Computed effects of sequence changes in a designed minibinder against an HTH hxlR-type domain-containing protein

The target is an HTH hxlR-type domain-containing protein from Mycobacteriales.

Target sequence: MQAGAYIDSVSESSTLAYDVFAKKCPSRQVFEHVTGKWGALVLGTLGTGPQRFGEIRAQVEGISDRMLTQTLRTLCDDGLAVRATASPAHPDYQLTDAGQVVAVAVRTLIAAVEAAMERGAGG

Starting binder sequence: SNLSKYSKKQRKVIIKIAMKALPLALQYMKNEGIKVDEEVAAQLAELVGEIIVEDGDLDENISDEEIMMLFDWAFERYEAAQ

Here is the predicted structure of the unmutated complex.
């Protein structure tokens, strides 16, 4: 079993250290960030490649500027996103390798929710 | 800057936040490798105040940490206005 380098913001504790069902596990906090109100949506958006703040903002309807700022900072602290340094005046946000793995799962969840709603609506 | 589109209450909040944000804007520019320019820093600081009141928040007690996090968006808006 391997701990992902991109989740280094949570401490490693053993060979099977991470258990999101354990309240004290550092991965529990990351899981809560990912599945929170805005984390999943922002991650899903970043799956298409690097984006500036304004581009993400336009895609995540209803998110306030302060919420998006905090969500991006949290994902970066968790090692799932990185603020790109290609231009000092033009930061882009993009997924790390670990973030890409998580974002694929998030987009799958989004698709499943939409499919579930279609079944209920179509009766 | 043109603050005429904000209410009197909003303008007071913008100005108070901008005064607090100004030294942080200078720090942001230094940290990001942007040539430090006091007029640009003042505009960024004011934009942070505008962002806060546009979200509907009239709470002047925004922390330094929250202000620093808003500069990426403020700088995007600054550039778009150039």
């Amino acid at each position: 079993m391997q701990a992902g380098a991109y989740i280094d913001s949570v401490s490693e504790s053993s060979t099977l250290a991470y258990d999101v069902f354990a309240k004290k596990c550092p991965s529990r906090q990351v899981f809560e960030h990912v599945t929170g109100k805005w984390g999943a949506l922002v991650l899903g958006t970043l799956g298409t490649g690097p984006q500036r703040f304004g581009e993400i903002r336009a895609q995540v309807e209803g998110i306030s500027d302060r919420m998006l700022t905090q969500t991006l900072r949290t994902l970066c602290d968790d090692g799932l996103a990185v603020r790109a340094t290609a231009s000092p005046a033009h930061p882009d946000y993009q997924l790390t390798d670990a973030g890409q793995v998580v974002a694929v799962a998030v987009r799958t969840l989004i698709a499943a929710v939409e499919a579930a709603m279609e079944r209920g609506a179509g009766g | 800057s043109n603050l005429s589109k904000y209410s009197k209450k909003q303008r007071k909040v913008i100005i108070k936040i901008a005064m607090k944000a100004l030294p942080l804007a200078l720090q942001y520019m230094k940290n990001e490798g942007i040539k430090v320019d006091e007029e640009v820093a003042a505009q960024l600081a004011e934009l942070v105040g505008e962002i806060i009141v546009e979200d509907g928040d009239l709470d002047e007690n925004i922390s330094d940490e929250e202000i620093m996090m808003l500069f990426d968006w403020a700088f995007e808006r600054y550039e778009a206005a150039q």

Everything reported here is computed, not measured: the structures are modelled, and each outcome reflects how favorably the model judges the interface.

The first candidate carries the mutation Asp72 to Asn, in the third helix of the binder. In the starting design, Asp72 forms a salt bridge with target Arg83, packs against target Pro91 and hydrogen-bonds to target Tyr93. The mutation is strongly disfavored by the calculation, and the starting design remains the running best. The model does not settle on a confident placement for Asn72, so no new contacts can be read. Asn is close to Asp in size but has no charge, so the likely loss is the ionic pairing with Arg83.

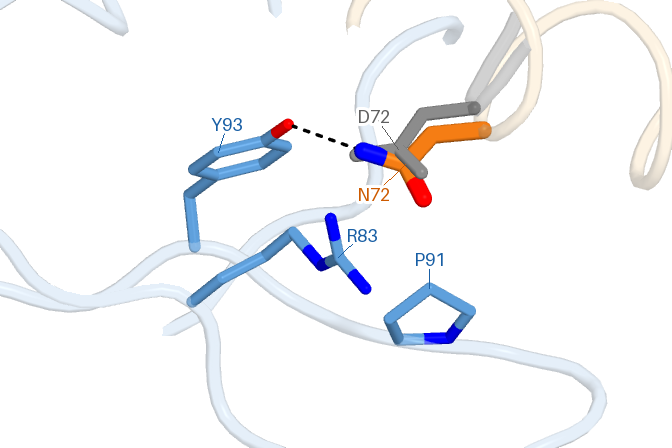
Close-up of Asp72 to Asn with target residues Arg83, Pro91 and Tyr93; the old side chain is gray, the new one orange and the target's residues blue. Dashes in these pictures mark polar contacts in a single prediction; the text goes by what most predictions agree on, which may be fewer bonds.

The second candidate combines two mutations, Ile52 to Glu in the second helix and Leu70 to His in the third. Beforehand, Ile52 packs against target Arg66 and Leu70 against target Thr69. The pair is much less likely to bind, by the model, and is not carried forward. Neither new side chain has a dependable position. Both mutations replace a greasy side chain with a polar one, which probably weakens the packing, but the two were made together and the loss cannot be assigned to either.

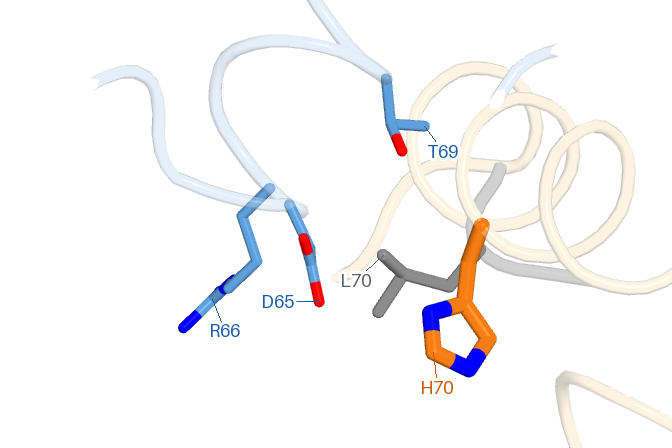
Close-up of Leu70 to His, the variant laid onto the earlier design's pose, with target residues Asp65, Arg66 and Thr69.

The third candidate has Phe75 to Arg, in the third helix. Phe75 makes only marginal contact with target Ala89. With Arg in its place the modelled interaction gets stronger, and this sequence becomes the running best. Arg75 hydrogen-bonds through its side chain to the backbone of target Ala89, although it also lies near target Arg83, which has the same charge. The new hydrogen bond probably outweighs that repulsion, since the Phe had little contact to lose.

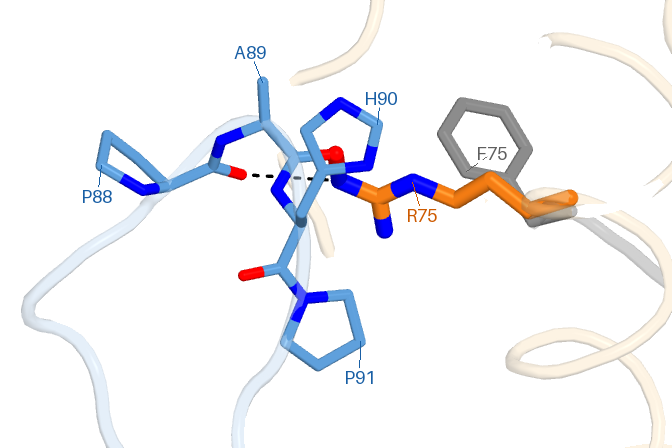
Close-up of Phe75 to Arg with target residues Pro88, Ala89, His90 and Pro91.

The fourth candidate, built on the Arg75 design, has Leu70 to Ile. In the running best, Leu70 sits at the edge of target residues Asp65 and Thr69, with little contact to either. The mutation is expected to hurt, though not drastically, and Leu70 is kept. Ile70 in fact packs more closely on Thr69 than Leu70 does. The listed contacts therefore do not explain the result; the two side chains are equally greasy and differ in shape, which may matter here.

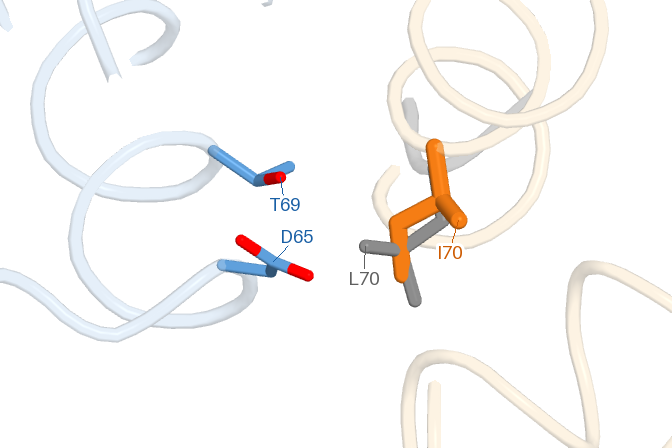
Close-up of Leu70 to Ile with target residues Asp65 and Thr69.

At the same position, the fifth candidate has Leu70 to Lys, replacing the same light contact with Asp65 and Thr69. One might expect a positive charge to suit the nearby acid. By the model, however, this candidate is far less likely to bind, and the running best is unchanged. No reliable pose emerges for Lys70, so a pairing with Asp65 cannot be confirmed. A plausible reason is that a long, charged side chain fits poorly where a compact greasy one sat, with target Arg66 also close by.

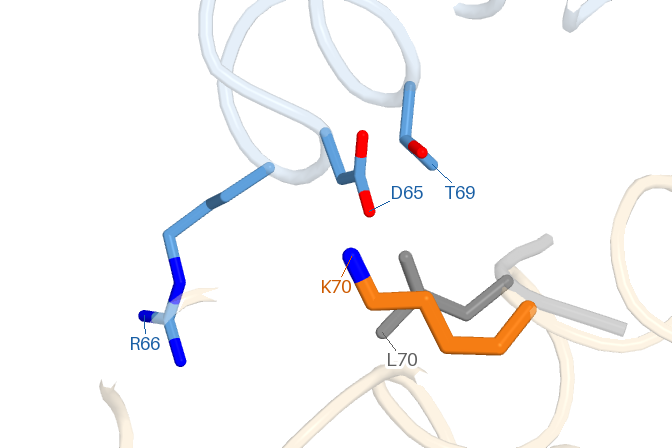
Close-up of Leu70 to Lys with target residues Asp65, Arg66 and Thr69.

The sixth candidate has Glu76 to Trp, further along the third helix. Glu76 packs on target Arg52 and Phe53, forms a salt bridge with Arg52, and hydrogen-bonds through its side chain to the backbone of Phe53 and Gly54. The calculation disfavors the mutation heavily, and Glu76 stays. The modelled position of Trp76 is too uncertain to interpret. Trp offers a large aromatic surface but no negative charge, so it cannot replace the salt bridge with Arg52.

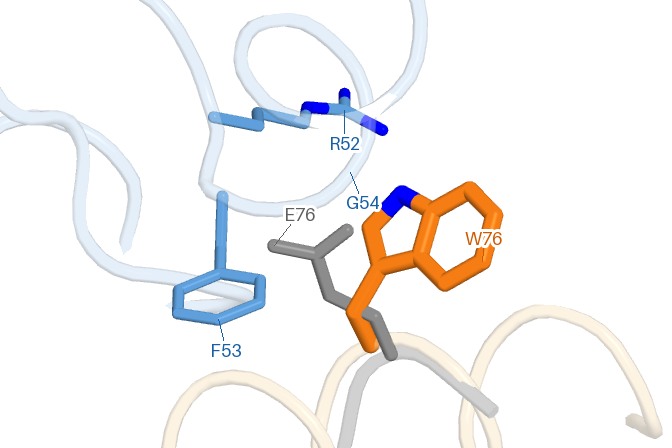
Close-up of Glu76 to Trp with target residues Arg52, Phe53 and Gly54.

The seventh candidate has Glu66 to Trp, near the start of the third helix. Glu66 holds a salt bridge with target Arg66, a residue that happens to share its number. The modelled interaction becomes much weaker, and the mutation is dropped. Trp66 has no trustworthy placement. The swap removes a charge that suited Arg66 and adds considerable bulk; either could be responsible, and this candidate does not separate them.

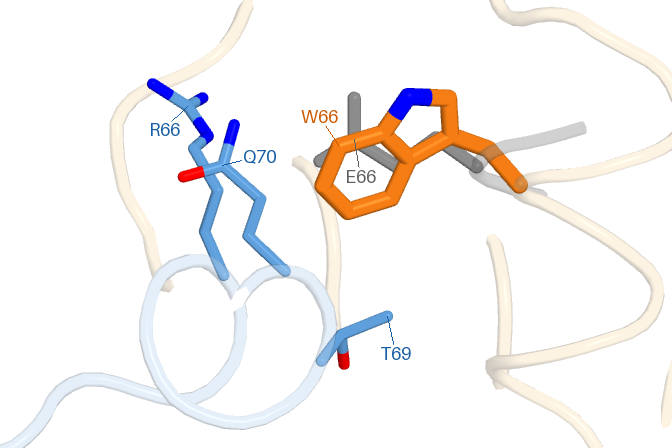
Close-up of Glu66 to Trp with target residues Arg66, Thr69 and Gln70.

The eighth candidate has Trp73 to Lys, in the middle of the third helix. Trp73 packs across target Phe53, Gly54, Arg57 and Asp65, and also hydrogen-bonds to Asp65. The mutation is expected to hurt badly, and Trp73 remains in the running best. Where Lys73 would sit is unresolved. Lys could in principle pair with Asp65, but it lacks the broad aromatic surface that covers the neighboring residues, and that is the probable loss.

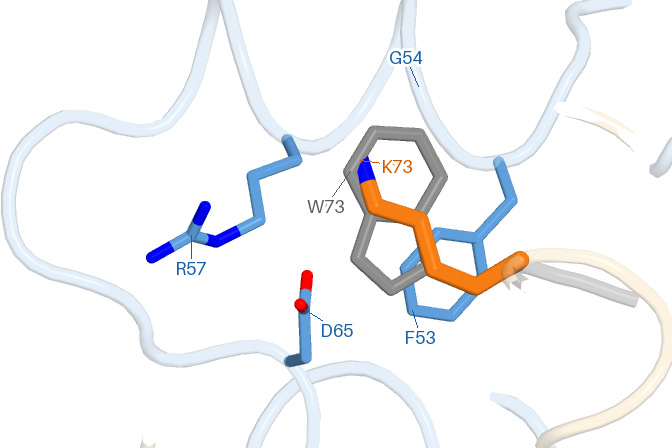
Close-up of Trp73 to Lys with target residues Phe53, Gly54, Arg57 and Asp65.

The ninth candidate returns to position 75, with Arg75 to Pro. Arg75 hydrogen-bonds to the backbone of target Ala89 and lies near the like-charged Arg83. Pro75 is sharply disfavored by the calculation, so Arg75 is retained. The model gives no clear pose for the variant. Pro is well known to disrupt helices, and this position lies within one that carries many of the contacts, so damage to the helix is a likely cause, along with the lost hydrogen bond.

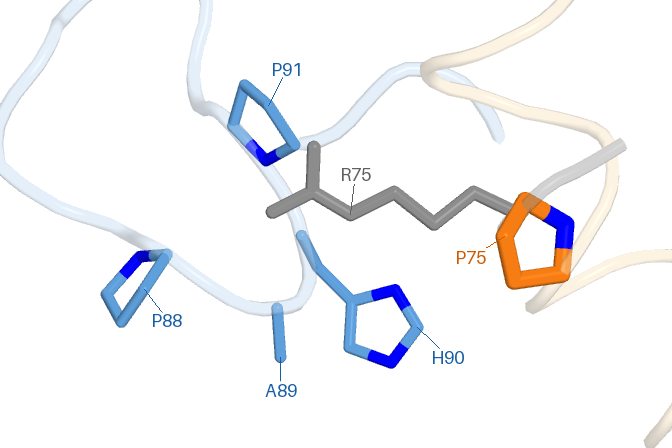
Close-up of Arg75 to Pro with target residues Pro88, Ala89, His90 and Pro91.

The tenth candidate has Trp73 to Leu, again giving up the packing on target Phe53, Gly54, Arg57 and Asp65 and the hydrogen bond to Asp65. Unlike Lys, Leu keeps the position greasy. Even so, the candidate is much less likely to bind, by the model, and the running best stands. Leu73 is not placed with confidence. It is smaller than Trp and has neither an aromatic ring nor a hydrogen-bonding group, so it probably leaves part of this surface uncovered.

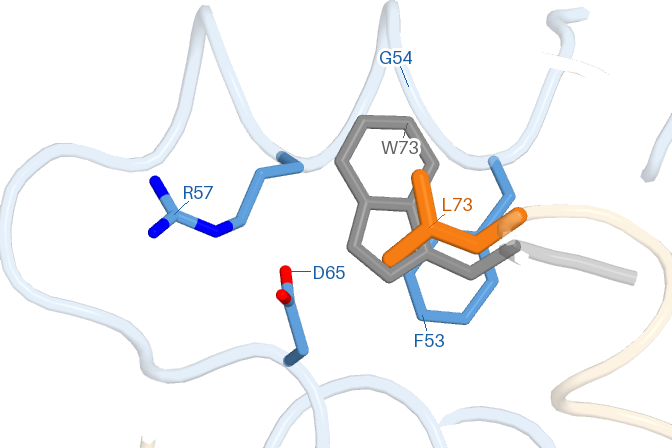
Close-up of Trp73 to Leu with target residues Phe53, Gly54, Arg57 and Asp65.

The eleventh candidate has Ile62 to Arg, in the loop before the third helix, where Ile62 makes only slight contact with target Arg66. The modelled interaction gets weaker, and Ile62 is kept. This variant does have a readable interface. Arg62 forms a salt bridge with target Asp65 and packs on Arg66, whose like charge is close. Elsewhere, binder Asp55 gains a salt bridge with target Arg57, Asp59 gains one with target Arg66, and Leu70 packs on Asp65. In exchange, Ile52 loses its packing on Arg66 and Trp73 its hydrogen bond to Asp65. Those losses, plus the repulsion, may outweigh the added salt bridges.

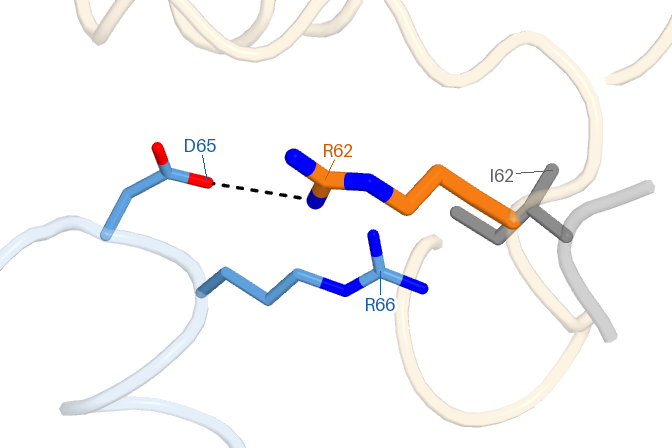
Close-up of Ile62 to Arg with target residues Asp65 and Arg66.

The twelfth candidate has Ile51 to Asn, in the second helix. Ile51 packs against target Asp65. The calculation strongly disfavors the mutation, which is not adopted. No firm position is predicted for Asn51. Asn is polar and offers less greasy surface, so weaker packing is the simplest explanation.

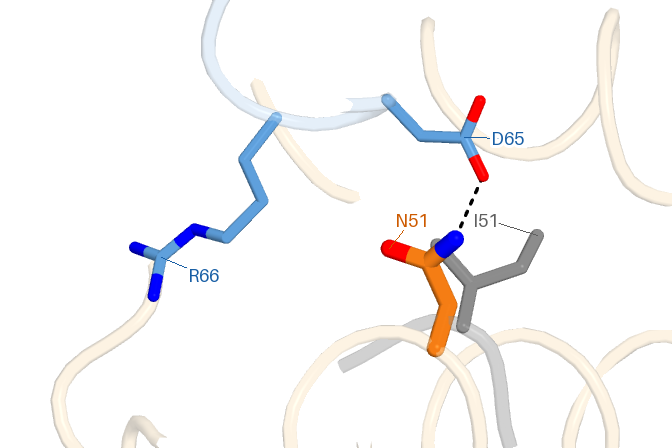
Close-up of Ile51 to Asn with target residues Asp65 and Arg66.

The thirteenth candidate has Glu76 to Ala. Here the side chain that packs on target Arg52 and Phe53, pairs with Arg52 and hydrogen-bonds to the backbone of Phe53 and Gly54 is cut back to a single methyl group. The candidate is expected to bind far less well, and Glu76 stays in place. Its pose is too uncertain for new contacts to be listed. Ala adds no bulk, so crowding is an unlikely cause; the missing charge and hydrogen bonds are the more probable one.

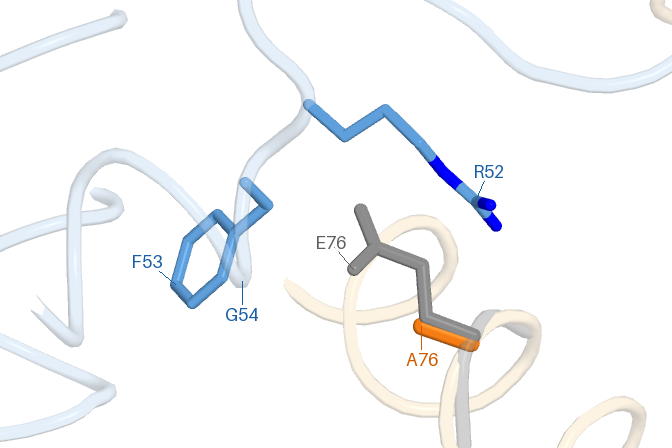
Close-up of Glu76 to Ala, the variant laid onto the earlier design's pose, with target residues Arg52, Phe53 and Gly54.

The fourteenth candidate joins Asp55 to Asn in the second helix with Leu70 to Asn in the third. Asp55 packs on target Ser64 and Asp65 and hydrogen-bonds through its side chain to the backbone of Arg66, despite the like charge of Asp65 nearby. Leu70 lightly touches Asp65 and Thr69. Together the mutations make the modelled interaction much weaker, and neither is carried forward. The model commits to no pose. Asn55 would ease the repulsion from Asp65, while Asn70 gives up greasy surface; the latter may be the costlier change, but the pairing leaves this open.

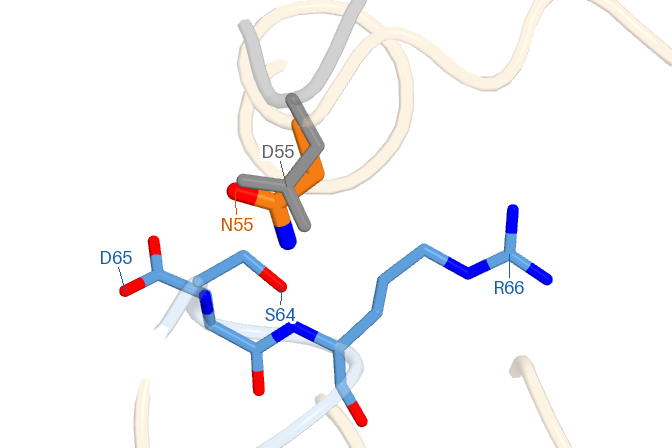
Close-up of Asp55 to Asn, the variant laid onto the earlier design's pose, with target residues Ser64, Asp65 and Arg66.

The fifteenth candidate has Trp73 to Ile, putting another greasy but smaller side chain where Trp73 packs on target Phe53, Gly54, Arg57 and Asp65 and hydrogen-bonds to Asp65. By the model it is far less likely to bind, and Trp73 is retained. Ile73 has no settled position. As with Leu, the probable shortfall is the size and aromatic character of the side chain, together with the lost hydrogen bond.

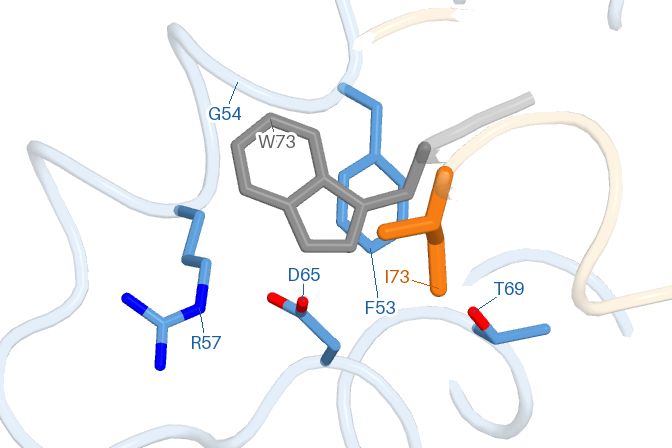
Close-up of Trp73 to Ile with target residues Phe53, Gly54, Arg57, Asp65 and Thr69.

The sixteenth candidate carries two mutations in the first helix, Met19 to Lys and Glu32 to Asp. Met19 has no steady contact with the target, while Glu32 forms a salt bridge with target Arg83. The pair is favored by the calculation, and both mutations enter the running best. Lys19 still has no steady target contact, and Asp32 keeps the salt bridge with Arg83. The contacts thus look unchanged and do not explain the gain, nor can it be divided between the two mutations.

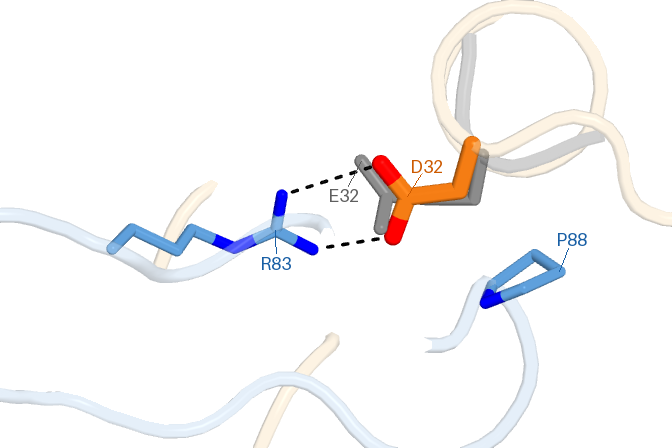
Close-up of Glu32 to Asp with target residues Arg83 and Pro88.

The seventeenth candidate has Ile52 to Tyr, in the second helix, where Ile52 packs on target Arg66. The mutation is expected to hurt, and Ile52 is kept. Tyr52 still packs on Arg66, and binder Asp55 now does so too, but binder Glu54 comes close to the like-charged target Asp65. That repulsion may contribute, perhaps because the larger side chain shifts its surroundings slightly.

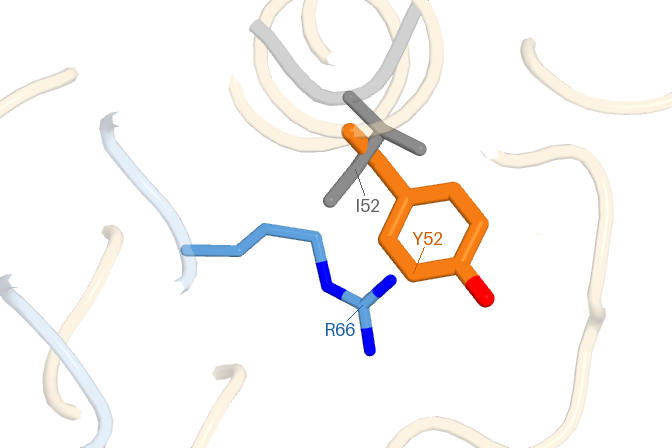
Close-up of Ile52 to Tyr with target residue Arg66.

The eighteenth candidate has Met69 to Ile, in the third helix. Met69 packs on target Thr69, Leu72, Arg73 and Tyr93. The modelled interaction gets stronger, and the mutation is adopted. Ile69 keeps its packing on Thr69, Leu72 and Arg73, exchanging Tyr93 for Phe53. Binder Asp59 and Asn61 gain hydrogen bonds from their own backbones to target Arg66, while Glu66 gives up its salt bridge with Arg66 and packs on Thr69. A compact greasy side chain seems to suit this patch, and the added hydrogen bonds may compensate for the lost salt bridge.

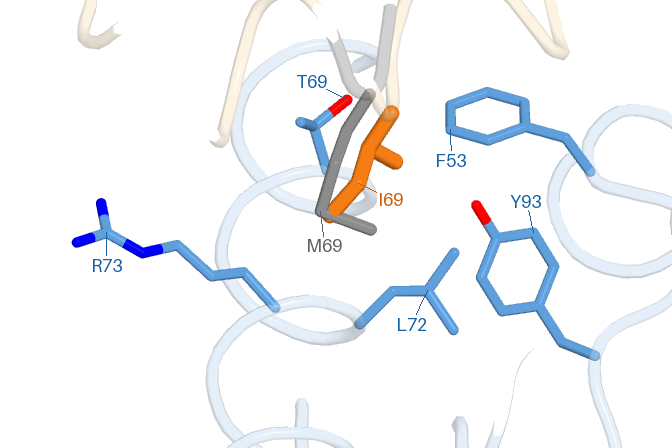
Close-up of Met69 to Ile with target residues Phe53, Thr69, Leu72, Arg73 and Tyr93.

This candidate is the overall best, predicted to bind far better than the starting design. It carries Met19 to Lys, Glu32 to Asp, Met69 to Ile and Phe75 to Arg.

Final binder sequence: SNLSKYSKKQRKVIIKIAKKALPLALQYMKNDGIKVDEEVAAQLAELVGEIIVEDGDLDENISDEEIMILFDWARERYEAAQ

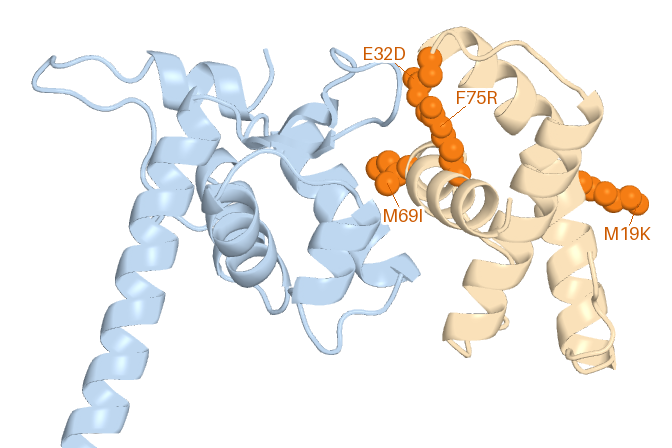
The whole final complex, with the target pale blue, the binder pale orange and the side chains that differ from the start shown as orange spheres.

Taken together, the predictions favor a binder whose third helix carries most of the interface. At position 73 they favor Trp, spread over target Phe53, Gly54, Arg57 and Asp65; Lys, Leu and Ile all fare much worse, so neither charge nor greasiness alone is enough. At position 76 they favor Glu, which reaches target Arg52 and the backbone of Phe53 and Gly54; neither a bulky Trp nor a small Ala replaces it. At position 72 they favor a true negative charge facing Arg83, since neutral Asn does poorly. Asp32 also pairs with Arg83, but its advantage over Glu is unproven because Met19 changed alongside it.

Greasy side chains suit the patches between these polar anchors. Ile does better than Met at position 69, and Leu better than Ile or Lys at position 70. At position 51, Ile is preferred to Asn, and at position 52 to Tyr; the case against Glu52, His70, Asn70 and Asn55 is weaker, as each was tried only in a pair. Position 75 favors Arg, which reaches the target backbone around Pro88 and Ala89, over Phe or Pro.

What to avoid follows from this: removing the acids that face the target's arginines, shrinking the central Trp, putting Pro within the third helix, and assuming that an extra salt bridge must help. Arg62 gains one and is still disfavored. Glu66 is less clear-cut: Trp there is strongly disfavored, yet the final design does without the salt bridge Glu66 once made.